The target was a sigma factor from Micromonospora, possibly a single domain of it: MDEDERARLAEFVGSRTPALMRVAYLLTGDRNAAEDLFQSALARTIPKWETIRHADPEGYLRVVMYREQISWWRRLHGGSATDAAPR

The starting antibody Fv, with heavy and light chains each numbered sequentially: VH: QVQLVQSGAEVKKPGASVKVSCKASGYTFTRSIIQWVRQAPGQGLEWMGEIPMSSGTPEYTENFKDRVTMTRDTSTSTVYMELSSLRSEDTAVYYCARELLNKSNLFFMDVWGQGTLVTVSS VL: DIQMTQSPSSLSASVGDRVTITCGASENIDGFLNWYQQKPGKAPKLLIYGASNLADGVPSRFSGSGSGTDFTLTISSLQPEDFATYYCQNSDGEVRTFGQGTKVEIK

Predicted complex (target, then binder):
């Protein structure tokens, strides 16, 4: 990742973290879990940032967080996506 | 016109390595992710891994992680896949494919290379 | 990892027939499923992305449907050029698992 790409990523993260953390908190119900979910989603985004920023980076991160949290709930609850799913 | 052009067929002995190249043209190389997929004779498609062109940070499937290396050269718009410790069951056609992400968060492999036959025989 | 299971493994049909191929995912993958066509000796070609979106240049007789775990590729009126093997492919998350393929033969 070159200097310009890093700067664009840092700007995006700086401006969009409040909104994305609200989504993460709604999905998990717990602030520590929300931070873990957001950091996991961000870590998945970093290697692909140039591809993602030309699509919909905030929408991408919302989808990743949602899909990861639903998958986590299925493993915890025997593969059922029930009332424990995010609201 | 978007193209992926792969290197030619290779014949290798067990224990050797092979390095397949995939040259991209007709689009902004660094915006894509290159997928590698192989197909043994008479068999289905087997995903091996991927490499995002801007970061150059590959991800490999469990089956290949100990033997495969994917690299890229942005100055020549070329991706490389190297498979080591070859066995006869590695005889296959190896494809590179361009993966895009659209604004609906959908990934798809829209352009494929022509394939590279690698034959591993004693 | 997510496993993708296609049915049937092969089929024969006549020109003009309606052909249906199914793909089942071992876990809910929402609509993150693609379909590819591969003719003998050729690279795969994208047909359908995101379960139901027709790729550029693909004839309208092809359609895709489904979500979650159950997906269908339909050819409304089979043509001689549709002799090929068809693959579904998971695109949810970081994994790109292919189904085992469905060979379509024209009689």
């Amino acid at each position: 990742m070159d200097e310009d790409e890093r700067a664009r990523l840092a700007e995006f993260v700086g401006s969009r973290t409040p909104a994305l953390m609200r989504v993460a908190y709604l999905l998990t119900g717990d602030r520590n879990a929300a931070e873990d979910l957001f950091q996991s989603a961000l870590a998945r985004t970093i290697p692909k940032w140039e591809t993602i920023r030309h699509a919909d980076p905030e929408g991408y991160l919302r989808v990743v967080m949602y899909r990861e949290q639903i998958s986590w709930w299925r493993r915890l609850h025997g593969g059922s996506a029930t009332d424990a799913a995010p609201r | 016109q978007v193209q992926l052009v792969q290197s030619g067929a290779e014949v290798k002995k067990p224990g050797a390595s092979v390095k397949v190249s995939c040259k991209a043209s007709g689009y902004t190389f660094t915006r894509s992710i290159i997928q590698w997929v192989r197909q043994a004779p008479g068999q289905g498609l087997e995903w091996m891994g991927e490499i995002p062109m801007s970061s150059g940070t590959p991800e490999y499937t469990e089956n290949f992680k100990d033997r495969v290396t994917m690299t890229r050269d942005t100055s020549t718009s070329t991706v490389y896949m190297e498979l080591s410790s070859l066995r006869s069951e590695d005889t296959a056609v190896y494809y590179c494919a361009r993966e895009l992400l659209n604004k609906s968060n959908l990934f798809f492999m829209d352009v494929w290379g022509q394939g590279t036959l690698v034959t591993v025989s004693s | 990892d997510i496993q993708m299971t296609q049915s049937p493994s092969s089929l024969s049909a006549s020109v003009g027939d309606r052909v249906t191929i199914t793909c089942g995912a071992s876990e809910n993958i929402d609509g993150f499923l693609n379909w590819y066509q591969q003719k003998p000796g050729k690279a795969p070609k994208l047909l359908i992305y995101g379960a139901s979106n027709l790729a550029d240049g693909v004839p309208s007789r092809f359609s895709g449907s489904g979500s979650g775990t159950d997906f269908t590729l339909t050819i409304s009126s089979l043509q001689p050029e549709d002799f090929a093997t068809y693959y579904c492919q998971n695109s949810d998350g970081e994994v790109r698992t292919f189904g085992q393929g469905t060979k379509v033969e024209i009689k």

Every structure and binding outcome here came from computation, and none was measured.

Light G93L was expected to strengthen the complex. The glycine in CDR-L3 had made no steady contact, whereas leucine lay against target V64, R67 and E68, probably covering the valine and the aliphatic stems of the charged residues. Neighboring light E94 also gained a salt bridge to target R44. This candidate became the reference, the design on which further replacements were made and judged.

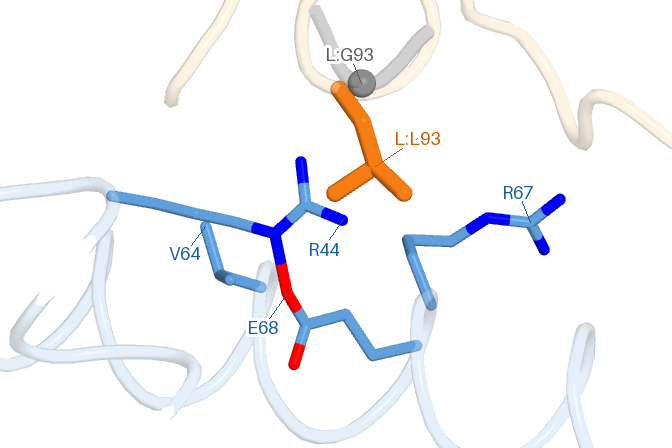
Light G93L with target R44, V64, R67 and E68, showing the old side chain in gray, the new one in orange and the target's residues in blue. These views use one predicted model apiece and draw its polar contacts as dashes; some don't hold up in repeat predictions, and the text doesn't count them.

According to the model, heavy R31S with light D92S likely diminished binding severely. Heavy R31 in CDR-H1 had rested on target H54 and made a backbone hydrogen bond to T51, while light D92 had formed a salt bridge with target R67. Neither serine held a contact, and the binder shifted. Either loss could have been responsible.

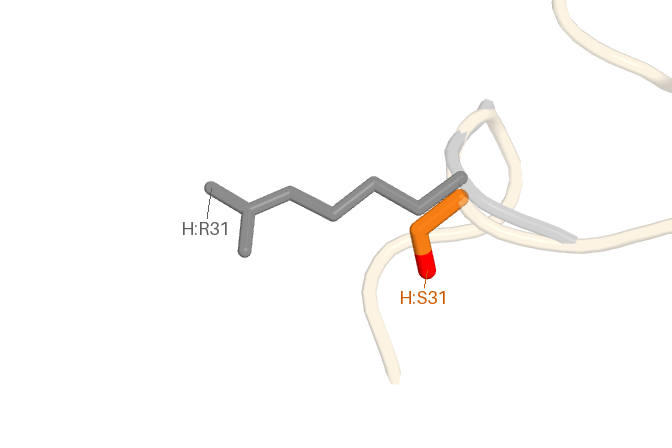
Heavy R31S, with the old binder laid onto the new pose and no target residue near enough to draw.

The heavy R31D candidate, built from the same reference, was predicted to be much the weaker binder. Aspartate only grazed target T51 and H54, and contacts rearranged elsewhere, with heavy N105 leaving target V63 and the Y60 backbone. This single replacement suggested that arginine's long reach to H54 helped seat the heavy chain.

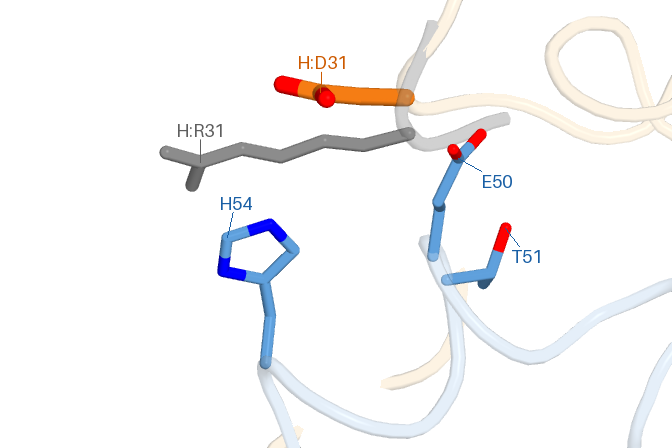
Heavy R31D with target E50, T51 and H54.

Light F32E/E94W behaved in the model as a badly compromised binder. Light F32 had covered target V63 and R67, and light E94 had paired with target R44. The antibody now adopted a different pose, with the new glutamate at target R16 and the tryptophan against target M21, Y25 and R31. These contacts apparently could not substitute for the original ones.

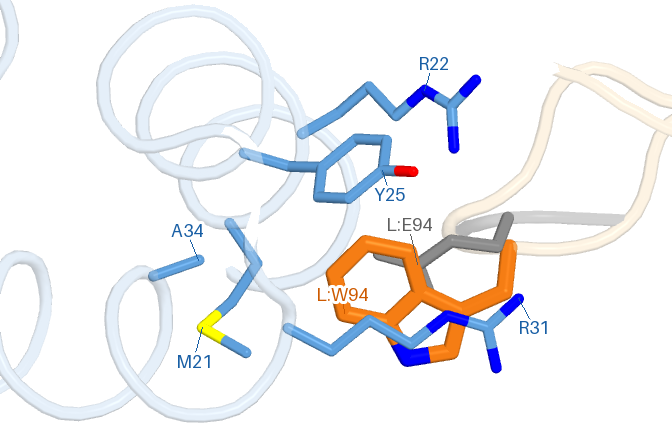
Light E94W with target M21, R22, Y25, R31 and A34, the old binder laid onto the new pose.

Predicted affinity after heavy L101Q/N102W was greatly reduced. Leucine in CDR-H3 had nestled among target I52, A55 and Y60; glutamine kept only A55. Tryptophan found no steady partner where asparagine had brushed target A55, and the pose shifted. A polar amide probably suited this hydrophobic patch poorly, although the added bulk could also have interfered.

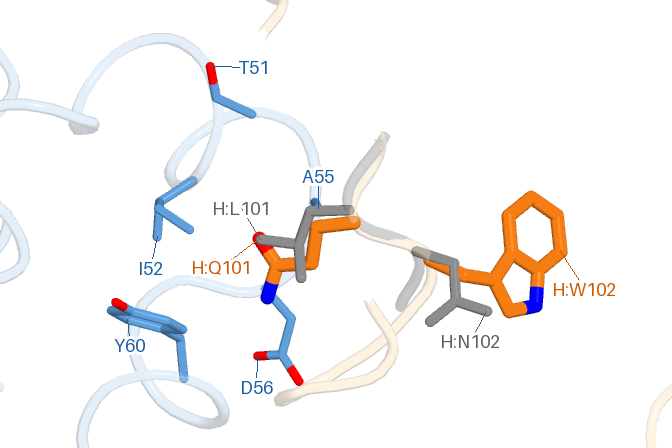
Heavy L101Q/N102W with target T51, I52, A55, D56 and Y60.

Heavy T57V with light E27L was expected to leave the complex about as stable as before. Valine, like threonine, only skimmed target P47. Leucine stayed against target R74 without glutamate's salt bridge, suggesting that this charge pair contributed little. Neither replacement was carried forward.

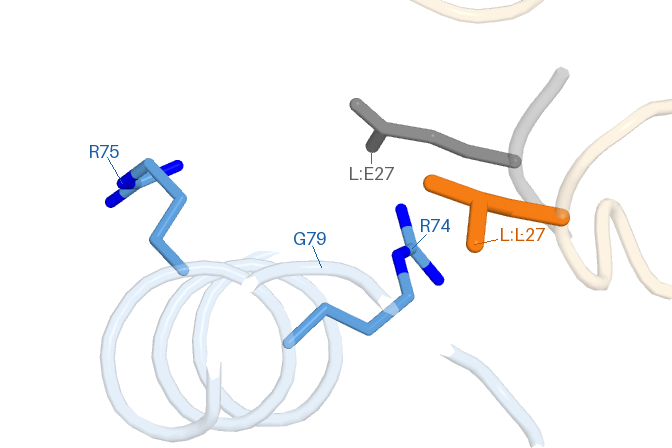
Light E27L with target R74, R75 and G79.

From what the model said, heavy P52I with light N28H likely diminished binding sharply. The CDR-H2 proline had sat against target P47 and K48, but isoleucine met target Y60 and V63 in a different pose. Histidine lost the backbone hydrogen bond between light N28 and target R67 and formed no lasting contact.

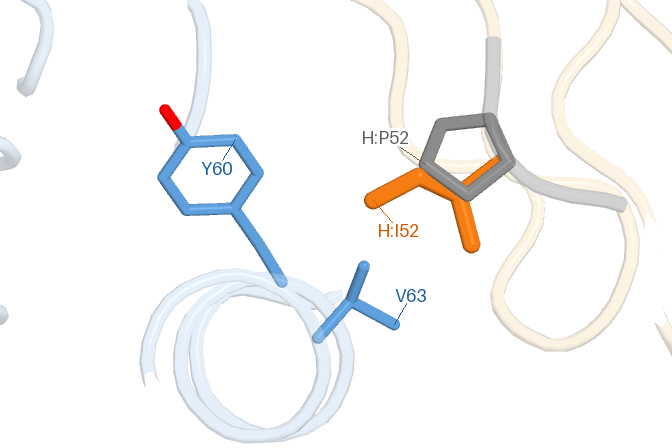
Heavy P52I with target Y60 and V63, the old binder laid onto the new pose.

The candidate combining heavy P52I with light E27G was computed to bind far more weakly than the reference. Glycine gave up target R74, and isoleucine again lay on target Y60 and V63 in an altered pose. Suspicion fell on the shared proline replacement, though neither pairing isolated it.

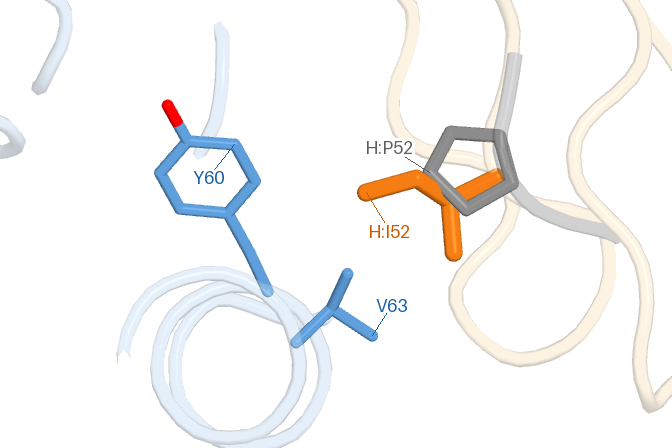
Heavy P52I from the pairing with light E27G, beside target Y60 and V63, the old binder laid onto the new pose.

Heavy S55V/F107A behaved as a severely compromised binder in the prediction. Heavy S55 had hydrogen-bonded to the backbone of target P47, and heavy F107 had leaned on target Y60. The replacements removed a hydroxyl and an aromatic ring, but the antibody could not be placed reliably, so no new contacts could explain the result.

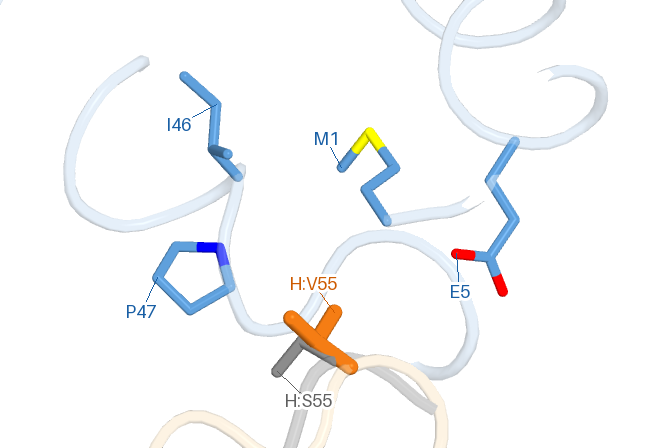
Heavy S55V with target M1, E5, I46 and P47, the candidate laid onto the reference pose.

Modelled affinity after heavy S54I fell steeply. Isoleucine kept serine's contact with target E50 and also reached target E5. Farther away, heavy N105 lost target V63 and the Y60 backbone, and light L93 lost target E68. A bulky hydrophobe beside acidic residues may have disturbed the seating of the whole antibody.

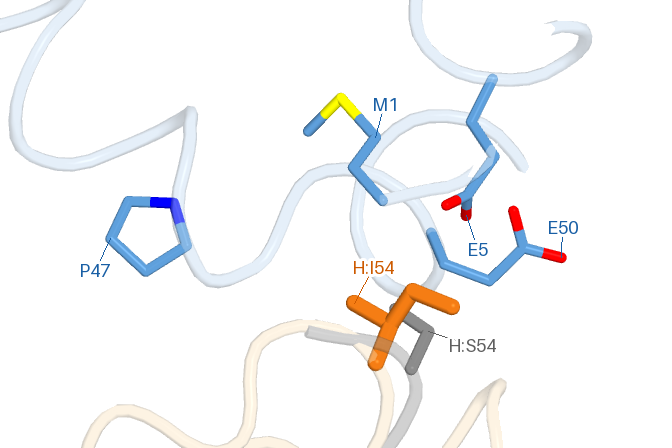
Heavy S54I with target M1, E5, P47 and E50.

Heavy R31S with light E94R was expected to weaken the complex greatly. Serine preserved the backbone hydrogen bond to target T51 but no longer reached H54. The new light-chain arginine still touched target R44, with like charges now standing in for a salt bridge. Both changes plausibly hurt.

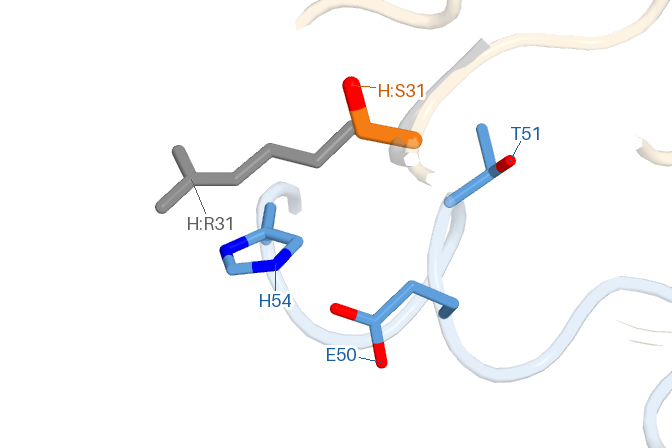
Heavy R31S with target E50, T51 and H54.

By the model's account, heavy P52I alone likely diminished binding drastically. Without the proline against target P47 and K48, no trustworthy pose emerged. This replacement was therefore damaging by itself, perhaps because the compact ring both fitted the surface and shaped CDR-H2.

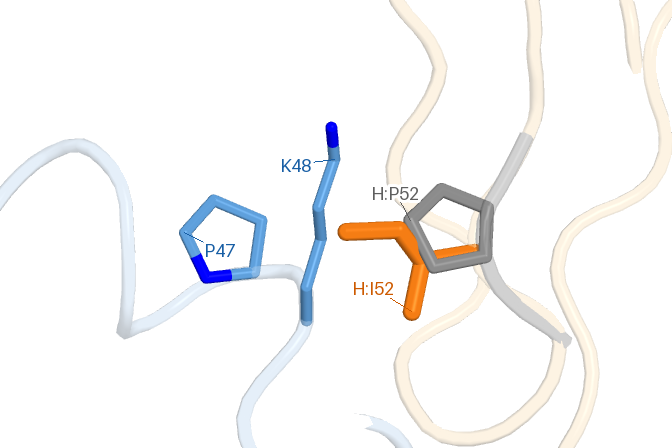
Heavy P52I with target P47 and K48, the candidate laid onto the reference pose.

The light A55E/E94D candidate was predicted to be a stronger binder than the reference. Aspartate kept the salt bridge to target R44 and added one to K48, while light L93 also reached target R44. The shorter acid seemed better placed between the basic residues. Light position 55 in CDR-L2 made no steady contact before or after, though an indirect contribution remained possible. Both replacements entered the reference.

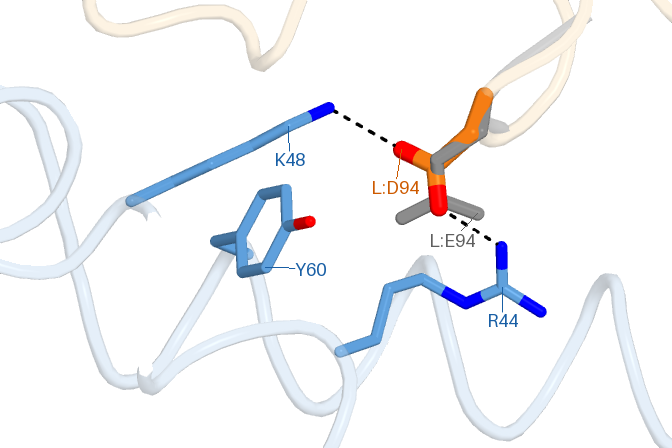
Light E94D with target R44, K48 and Y60.

Heavy R31D with light L93M was modelled as a strongly impaired binder. Aspartate lost target T51 and H54, and the pose shifted. Where leucine had spanned target R44, V64, R67 and E68, methionine retained only E68. Since heavy R31D had already been harmful alone, methionine's share was uncertain.

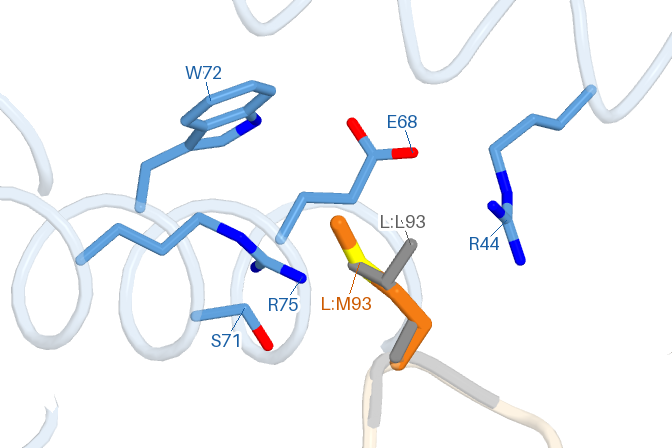
Light L93M with target R44, E68, S71, W72 and R75, the old binder laid onto the new pose.

Computed affinity after light D30Y/L93Y was much lower. Light Y30 still touched target R67 but could not supply aspartate's salt bridge. Light Y93 kept target V64 and R67 while losing R44 and E68, and CDR-H3 contacts also rearranged. The missing charge, the larger rings or both could have accounted for this.

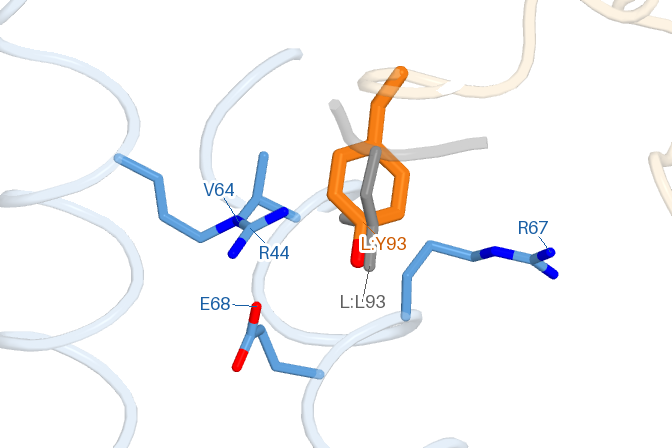
Light L93Y with target R44, V64, R67 and E68.

Heavy M53P/L101Y was expected to strengthen the complex. Tyrosine preserved leucine's contacts with target I52, A55 and Y60, reached D56, and hydrogen-bonded to the backbones of D56 and Y60. Its ring apparently satisfied the hydrophobic patch while adding a polar anchor. Heavy N105 traded target Y60 for D56 and G59, and heavy S32 gained a backbone hydrogen bond to target T51. Proline, like the methionine before it, had no steady contact but might have stiffened CDR-H2, so the credit could not be divided. The pair joined the reference.

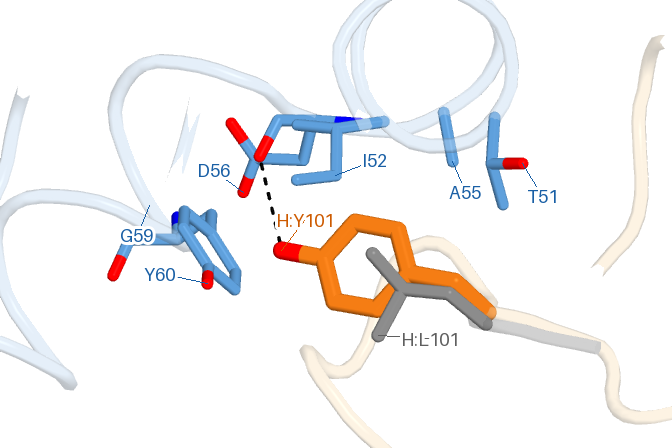
Heavy L101Y with target T51, I52, A55, D56, G59 and Y60.

The model indicated that light F32V/D94Y likely diminished binding by a wide margin. Valine lost phenylalanine's hold on target V63 and R67. Tyrosine touched target R44 and hydrogen-bonded to E68, but gave up the salt bridges to R44 and K48. Light N28 and D30 also lost their bonds to target R67, suggesting a broadly loosened light chain.

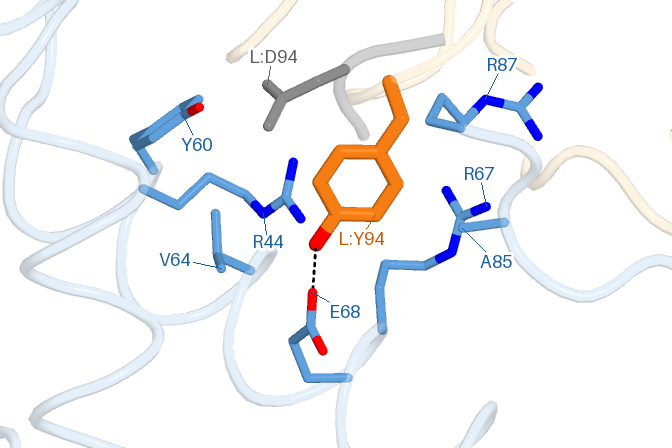
Light D94Y with target R44, Y60, V64, R67, E68, A85 and R87.

The best design carried heavy M53P/L101Y and light A55E/G93L/E94D, and was predicted to bind far better than the start, with a confidently modelled interface: VH: QVQLVQSGAEVKKPGASVKVSCKASGYTFTRSIIQWVRQAPGQGLEWMGEIPPSSGTPEYTENFKDRVTMTRDTSTSTVYMELSSLRSEDTAVYYCARELYNKSNLFFMDVWGQGTLVTVSS VL: DIQMTQSPSSLSASVGDRVTITCGASENIDGFLNWYQQKPGKAPKLLIYGASNLEDGVPSRFSGSGSGTDFTLTISSLQPEDFATYYCQNSDLDVRTFGQGTKVEIK

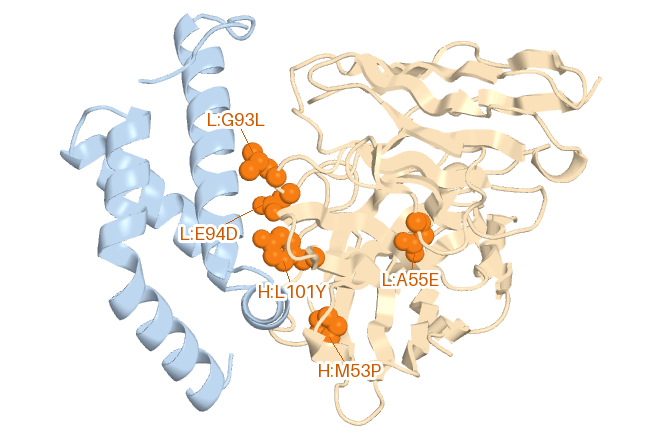
The whole final complex, with the target in pale blue, the binder in pale orange and the side chains that differ from the start as orange spheres.

The predictions favored hydrophobic cover of the target's helical surface, flanked by acids facing its basic residues. The cover came from heavy Y101 and F107 around target Y60, light F32 on target V63 and R67, and light L93 on target V64. Of the acids, light D30 and D92 met target R67, light D94 bridged target R44 and K48, and heavy E50 also paired with target K48. Single replacements supported a long arginine at heavy 31, proline at heavy 52, a small polar serine at heavy 54 and leucine over glycine at light 93. Heavy 57 and light 27 tolerated valine and leucine together.

The predictions disfavored aspartate at heavy 31 and isoleucine at heavy 52 or 54. On the less certain evidence of paired replacements, they also argued against glutamine at heavy 101, removing the rings at heavy 107 or light 32, losing the hydroxyl at heavy 55, and giving up the acids that faced target R44, K48 and R67.